# Nanobody design against a Thauera PglD N-terminal domain-containing protein

The target, a PglD N-terminal domain-containing protein from Thauera (possibly just one domain), is: MRKIMLIGAGAGVSEEAVRAAFARIAPVEWVIIVRDGNPELPLILVAADVSHIGVYDVLVRADGLSLAGKRVRAHAVLR

The starting nanobody, numbered sequentially like the target, is: QVQLVESGGGLVQAGDSLRLSCAASGRFSFLTLIGWFRQALGKEREFVAVIFWEIGRTYYTDSVKGRFTISRDNAKNTVYLQMNSLKPEDTAVYYCARLDDLPNGRVRYPEEYDYWGQGTQVTVSS

Predicted complex (target, then binder):
């Protein structure tokens, strides 16, 4: 299980939309969206099972996903 | 073990500037947040500002936007709070706080933070 950070999503992004988009890449355990810092700049964390295709392939597929009208950048959380 | 040591507080006049420092020890993760909270006499501890250590993203409470700037120095493992145009209402004990994991996605709430400094007093006279 690894945490993947998605940066640059549109302000209106929903947990359901993130889960649906990311599930096409890897099984999703949970999604957290940080809005209380600045709702216009949400920060997304996805806990995903990367054992099938590996974290690098998950990142490549997640980078550039369109979420709430904007393309995100994906980063793996170390540890 | 994580330690946070604040410094830079003091007594100043309204309109003055101060820079607070928070020296952080221990291993940082990609999700580490370091921020500032303050507690005025008789009030609850309130959010001031936070920075995500690796990505540099910052958030501020509305009353300090444009006056306070949070920043970091990777080489010194130190977070700064530059406080300009200080007002008497900024008088408080300022605490550095650290959170290495975002289990609830809440950054403005003191109860989410795992490590705290001992605080530094800032007093702004009119």
């Amino acid at each position: 299980m690894r945490k993947i950070m998605l940066i640059g999503a549109g302000a209106g992004v929903s947990e359901e939309a993130v889960r649906a988009a990311f599930a096409r890449i890897a099984p999703v355990e949970w999604v957290i969206i940080v809005r209380d810092g600045n709702p216009e700049l949400p920060l997304i964390l996805v806990a995903a099972d990367v054992s099938h295709i590996g974290v690098y392939d998950v990142l490549v597929r997640a980078d550039g996903l369109s979420l709430a009208g904007k393309r995100v950048r994906a980063h793996a959380v170390l540890r | 073990q994580v330690q946070l040591v604040e410094s830079g507080g003091g007594l100043v006049q309204a309109g003055d500037s101060l820079r607070l420092s928070c020296a952080a020890s221990g291993r940082f993760s990609f999700l580490t947040l370091i921020g500032w909270f303050r507690q005025a006499l008789g009030k609850e501890r309130e959010f001031v500002a936070v920075i995500f250590w690796e990505i540099g993203r910052t958030y501020y409470t509305d009353s300090v936007k444009g006056r306070f700037t949070i920043s970091r120095d990777n080489a010194k493992n130190t977070v700064y709070l530059q406080m300009n145009s200080l007002k008497p209402e900024d008088t408080a004990v300022y605490y550095c706080a650290r959170l290495d994991d975002l289990p609830n996605g809440r950054v403005r709430y003191p109860e989410e933070y795992d490590y705290w400094g001992q605080g530094t007093q800032v007093t702004v006279s009119s």

All structures and binding effects here are computed, not measured.

## S29D/L31F

In the binder's CDR1, S29 has no steady contact, while L31 rests against target M5, L45 and V77. Is S29D/L31F predicted to give a better, worse or equivalent binder?

A worse one, so the starting design remains the parent. The candidate has no reliable docked structure, leaving no contacts to show which change is responsible.

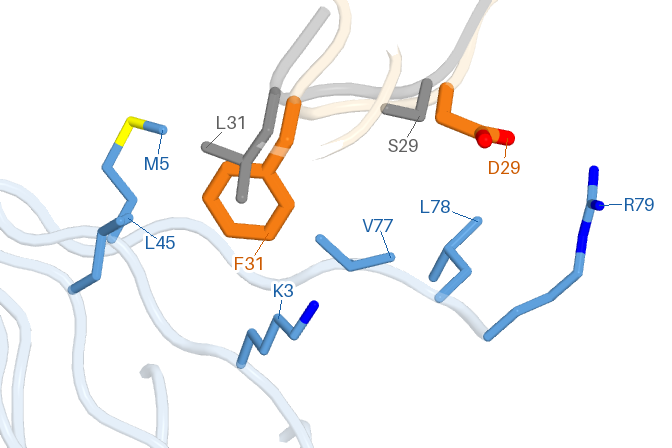
S29D/L31F near target K3, M5, L45 and V77, with old side chains gray, new ones orange and target residues blue. Each close-up shows one of several predicted models, with close polar atoms joined by dashes; the text counts only contacts that most of the models share.

## S29D/V107I

Binder S29 is uninvolved, and V107 in CDR3 makes a backbone hydrogen bond to target D36. Does S29D/V107I make the modelled binder stickier?

Yes, it is predicted to be stickier, and becomes the parent. I107 keeps the hydrogen bond and adds packing against target V34, D36 and G37, while D29 has no steady partner. Isoleucine's extra carbon may fit this strand end and loop better, though neither change is tested alone. In CDR2, I55 loses target I7, and R57 loses its hydrogen bonds to the backbone of target L41 and P42.

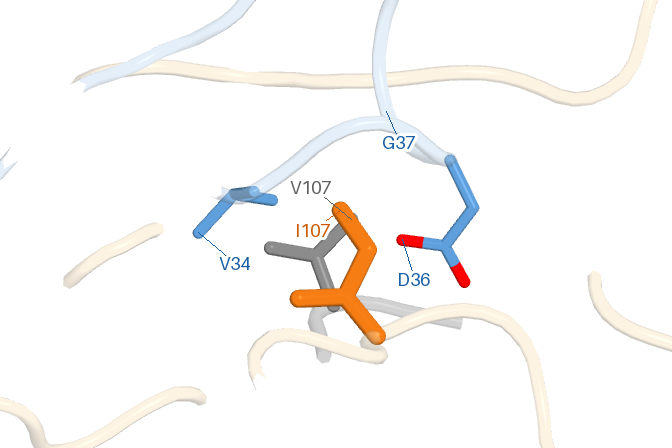
V107I beside target V34, D36 and G37.

## F30N/R106L

Binder F30 in CDR1 lies against target K3, L45 and V77, and R106 in CDR3 grazes target D36. Does F30N/R106L hurt or help predicted binding?

Neither, and the parent stays. N30 only brushes target V77 and R79, and L106 remains marginal. The lost aromatic packing may be offset by new contacts: binder D29 forms a salt bridge with target R79, Y59 hydrogen-bonds to the backbone of target L41, and L102 meets target V34.

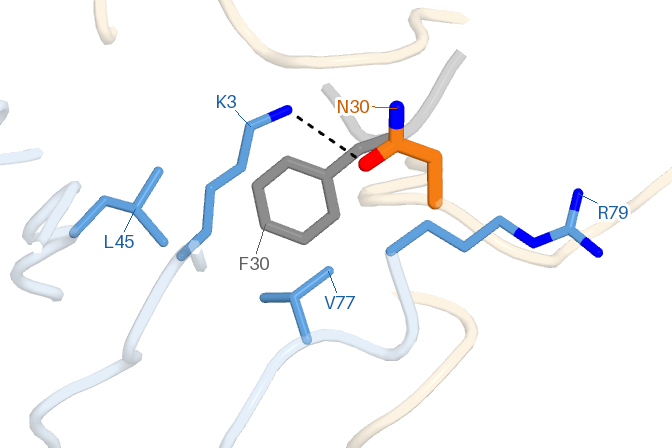
F30N near target K3, L45, V77 and R79.

## G105M/I107R

In CDR3, G105 skims target I32 through D36, and I107 packs against target V34, D36 and G37. Does G105M/I107R render the binder less effective in the model?

Yes, predicted binding is far poorer, so the parent stands. No credible complex emerges. Methionine may crowd a spot suited to glycine, or arginine may fit poorly against V34, despite the acidic D36 nearby.

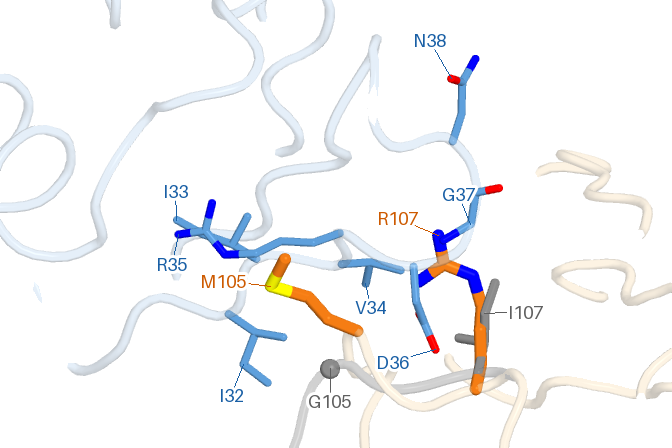
G105M/I107R along target I32 through N38.

## F30I/R108K

Binder F30 contacts target K3, L45 and V77. R108 in CDR3 lies against target D36 and hydrogen-bonds to the backbone of D36 and G37. Does F30I/R108K favour or disfavour predicted binding?

It strongly disfavours it and is dropped, with no dependable placement on the target. Lysine keeps the charge but lacks arginine's flat, multi-donor guanidinium group, which may matter for gripping this loop. The effect of F30I cannot be separated.

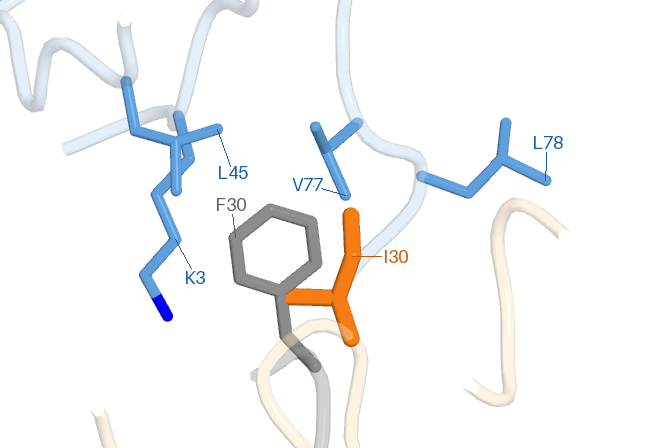
F30I near target K3, L45 and V77.

## R57V/R108P

Binder R57 in CDR2 leans on target L43, while R108 holds the target's D36–G37 loop. Would R57V/R108P be a predicted gain or loss for binding?

A large loss, and the parent is kept. The model finds no convincing binding mode. Proline has neither a backbone NH nor a hydrogen-bonding side chain, so it probably cannot replace R108, although R57V may also contribute.

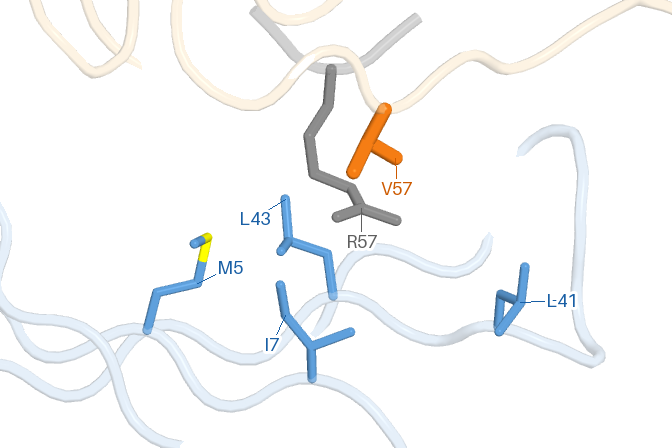
R57V near target M5, I7, L41 and L43.

## F30L/R106N

Binder F30 sits against target K3, L45 and V77, and R106 hardly reaches target D36. Is F30L/R106N expected to bind better, worse or equivalently?

Far worse by prediction, with no trustworthy complex, and it is discarded. Both positions tolerated replacement in F30N/R106L, so the parent's contacts do not explain this result.

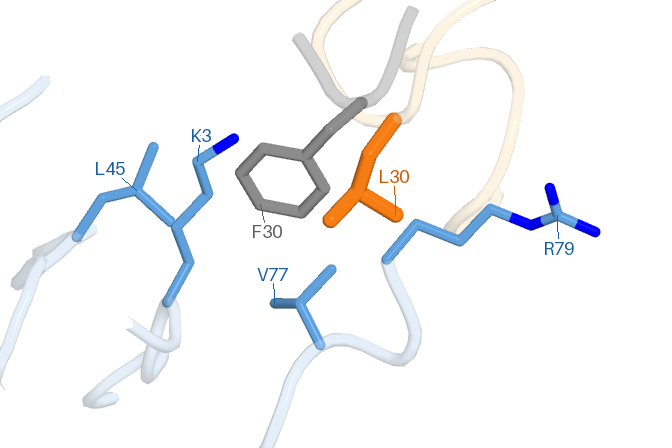
F30L near target K3, L45, V77 and R79.

## G105F/I107Y

Binder G105 passes lightly over target I32 through D36, and I107 nestles against target V34, D36 and G37. Does G105F/I107Y make the modelled binder stickier?

No, it is predicted to be much less sticky, and the parent remains. Its docking is unreliable. Two aromatic rings may be too bulky where CDR3 approaches the target's backbone.

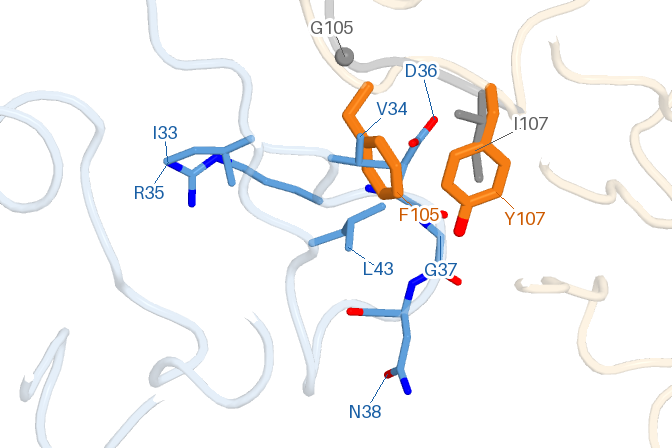
G105F/I107Y near target I33 through N38 and L43.

## I107Y/Y109I

Binder I107 packs at target V34, D36 and G37, while Y109, also in CDR3, just brushes D36. Does I107Y/Y109I hurt or help predicted binding?

It hurts greatly and is set aside, without a settled binding mode. Every large replacement for I107 has fared badly, suggesting limited room, but each came with a second change.

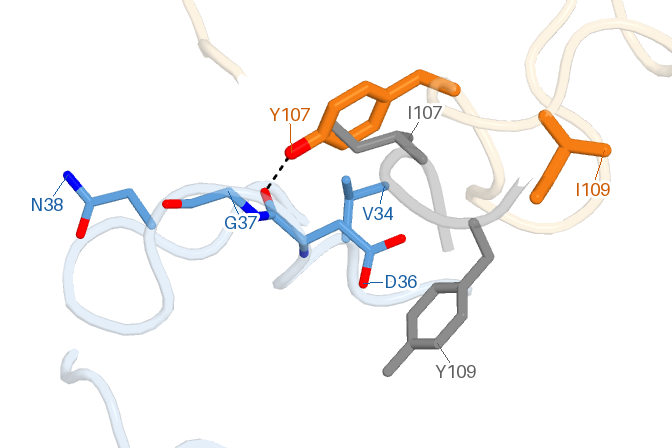
I107Y/Y109I beside target V34, D36, G37 and N38.

## L31F/R57I

In the parent, binder L31 only grazes target L45, and R57 rests on target L43. Does L31F/R57I render the binder less effective in the model?

No, it is predicted to be far more effective, and becomes the parent. F31 spreads over target K3, I4, M5, W30 and L45, while I57 keeps L43 and adds target I7. Both side chains plausibly suit these largely hydrophobic strands. Binder D29 also gains a salt bridge with target K3, F30 reaches target I4, and I55 meets target H75. L31F appeared in the poorer S29D/L31F candidate too, so its value may depend on having I57 or I107.

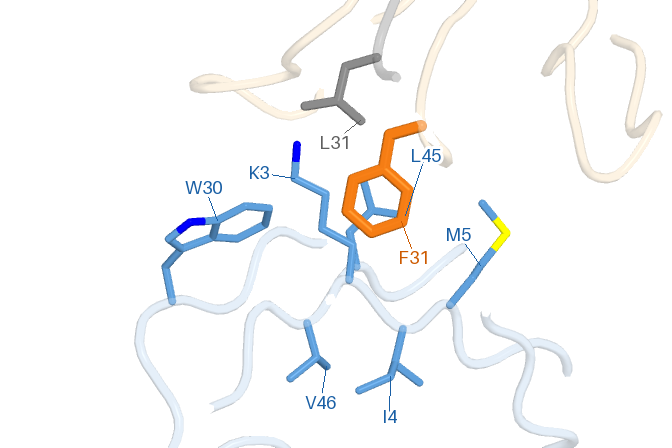
L31F among target K3, I4, M5, W30 and L45.

## F31Q/P103F

Binder F31 covers target K3, I4, M5, W30 and L45, while P103 in CDR3 scarcely meets target I32. Does F31Q/P103F favour or disfavour predicted binding?

It disfavours it heavily, so the parent stays. No believable complex forms. Polar glutamine is probably a poor substitute for a ring on this greasy patch, and removing proline may also loosen CDR3.

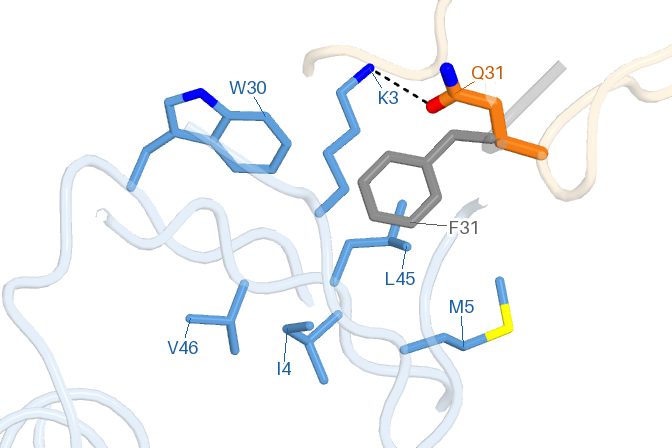
F31Q near target K3, I4, M5, W30 and L45.

## G105S/Y109V

Binder G105 lightly touches target I32 through D36, and Y109 grazes D36. Would G105S/Y109V be a predicted gain or loss for binding?

A loss, and it is not kept. Neither new residue makes steady contact, and the binder shifts. Its F31 picks up target I32, F52 meets target V34, and E54 pairs with target R79, but D29 loses target K3 and F30 loses target I4 and M5. These peripheral CDR3 positions may help set the loop's shape.

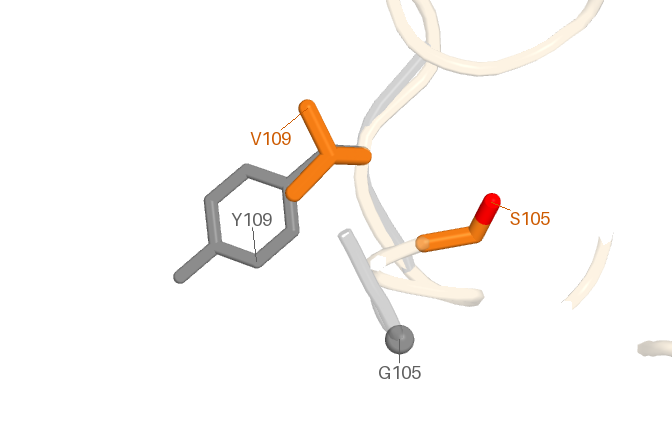
G105S/Y109V, shown on the binder alone.

## I55P/D100G

Binder I55 in CDR2 packs against target M5 and H75, while D100 in CDR3 is only marginally in contact with target K3. Is I55P/D100G predicted to give a better, worse or equivalent binder?

A far worse one, leaving the parent in place. The binder moves, and neither new residue holds a contact. Its D29 and F30 both lose target K3, and F30 also loses target I4. Proline restricts a backbone and glycine frees it, so either could distort its loop.

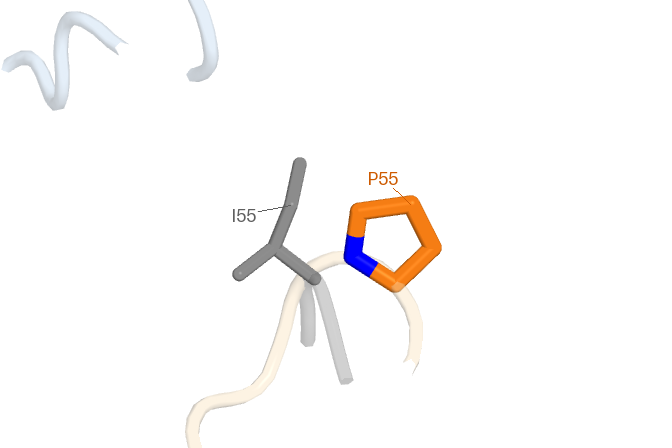
I55P, shown on the binder alone.

## F30I/I55V

Binder F30 now contacts target K3, I4, M5, H75, A76 and V77, and I55 contacts target M5 and H75. Does F30I/I55V make the modelled binder stickier?

Yes, it is predicted to be stickier, and takes over as parent. I30 keeps only target K3, H75 and A76, while V55 retains its partners and adds target I7. Binder D101 in CDR3 regains a salt bridge with target K3. The smaller side chains may let the loops settle more comfortably. This also suggests that R108K drove the F30I/R108K result, although the parent was different.

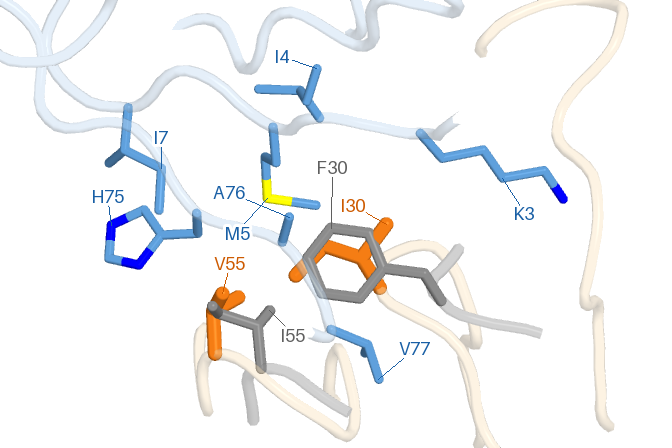
F30I/I55V near target K3, M5, I7, H75 and A76.

## E54F/D101K

Binder E54 in CDR2 rests against target V77, and D101 forms a salt bridge with target K3. Does E54F/D101K hurt or help predicted binding?

It hurts badly, yielding no reliable complex, and the parent stands. Lysine at 101 would face another positive charge, a plausible cause, though E54F may share the blame.

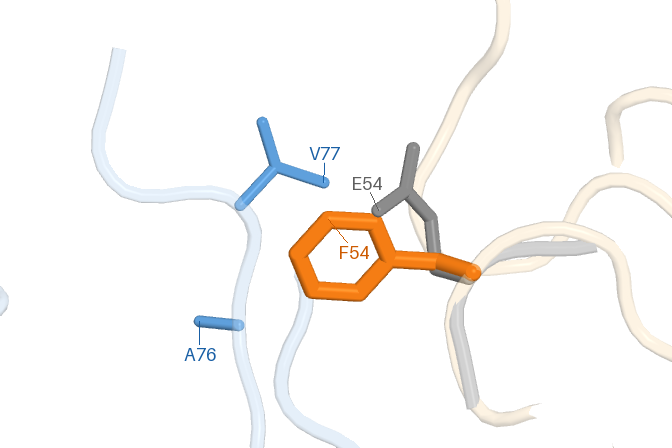
E54F beside target A76 and V77.

## I30H/F52L

Binder I30 touches target K3, H75 and A76, while F52 in CDR2 lies on target M5 and L43. Does I30H/F52L render the binder less effective in the model?

Yes, it is predicted to be far less effective, and is dropped. L52 keeps both partners, but H30 has no steady contact. Binder D29 loses its salt bridge, and F31 trades target I4 and W30 for V77. The disruption centres on CDR1, perhaps because histidine seats poorly, though the smaller L52 could contribute.

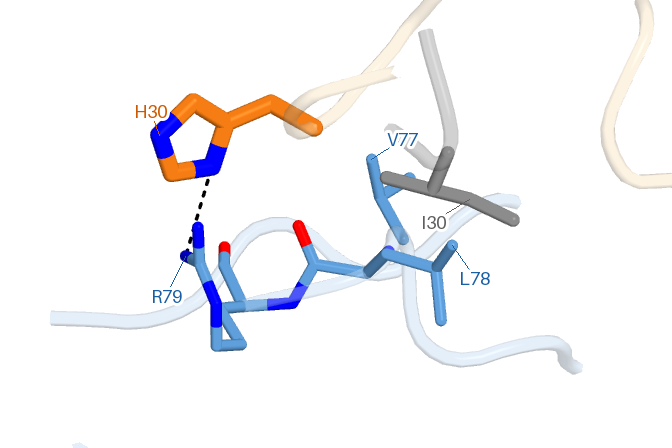
I30H near target V77, L78 and R79.

## E54F/P110K

Binder E54 lies against target V77, while P110 in CDR3 has no steady contact. Does E54F/P110K favour or disfavour predicted binding?

It strongly disfavours it, with no credible docking, so the parent is retained. Both candidates carrying E54F fare badly, hinting that a ring is unwelcome here, but losing P110 could separately unsettle CDR3.

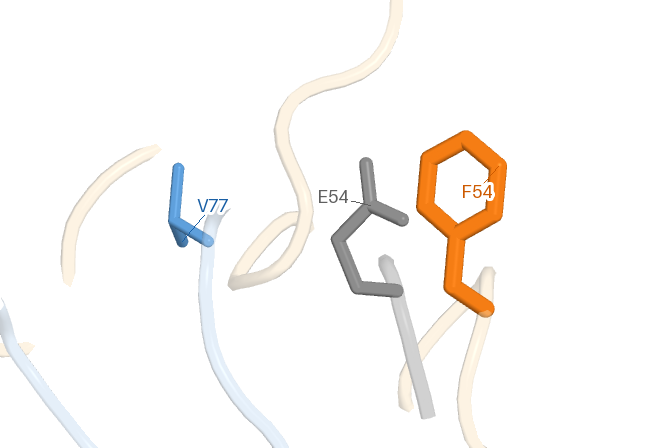
E54F next to target V77.

## What this target wants from a binder

The best design carries S29D/F30I/L31F/I55V/R57I/V107I. It has a confidently modelled interface and is predicted to bind far better than the start.

Its sequence is: QVQLVESGGGLVQAGDSLRLSCAASGRFDIFTLIGWFRQALGKEREFVAVIFWEVGITYYTDSVKGRFTISRDNAKNTVYLQMNSLKPEDTAVYYCARLDDLPNGRIRYPEEYDYWGQGTQVTVSS

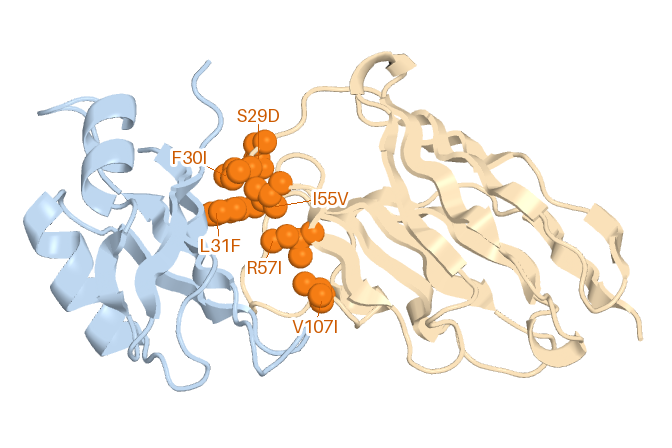
The final complex, with the target pale blue, the binder pale orange and side chains that differ from the start as orange spheres.

The predictions favour hydrophobic coverage of the target's strands. An aromatic residue at binder position 31 covers target I4, M5, W30 and L45, with L102 also on L45. Binder F52, V55 and I57 together cover target M5, I7 and L43, and Y59 bridges target L43, G37 and N38. Compact, branched side chains suit binder positions 30 and 55 in this setting.

The models also favour acidic residues at binder positions 29 and 101, paired with target K3. At the target's D36–G37 loop, they favour isoleucine at binder position 107 and arginine at 108, combining close packing with hydrogen bonds to the backbone.

On the binder, the predictions argue against bulk at 105 or 107, replacing R108, glutamine at 31, histidine at 30, phenylalanine at 54 and a positive charge at 101. Adding or removing proline or glycine in the loops also looks risky, even where contact is slight. Because every candidate pairs two changes, these preferences for individual positions remain inferences.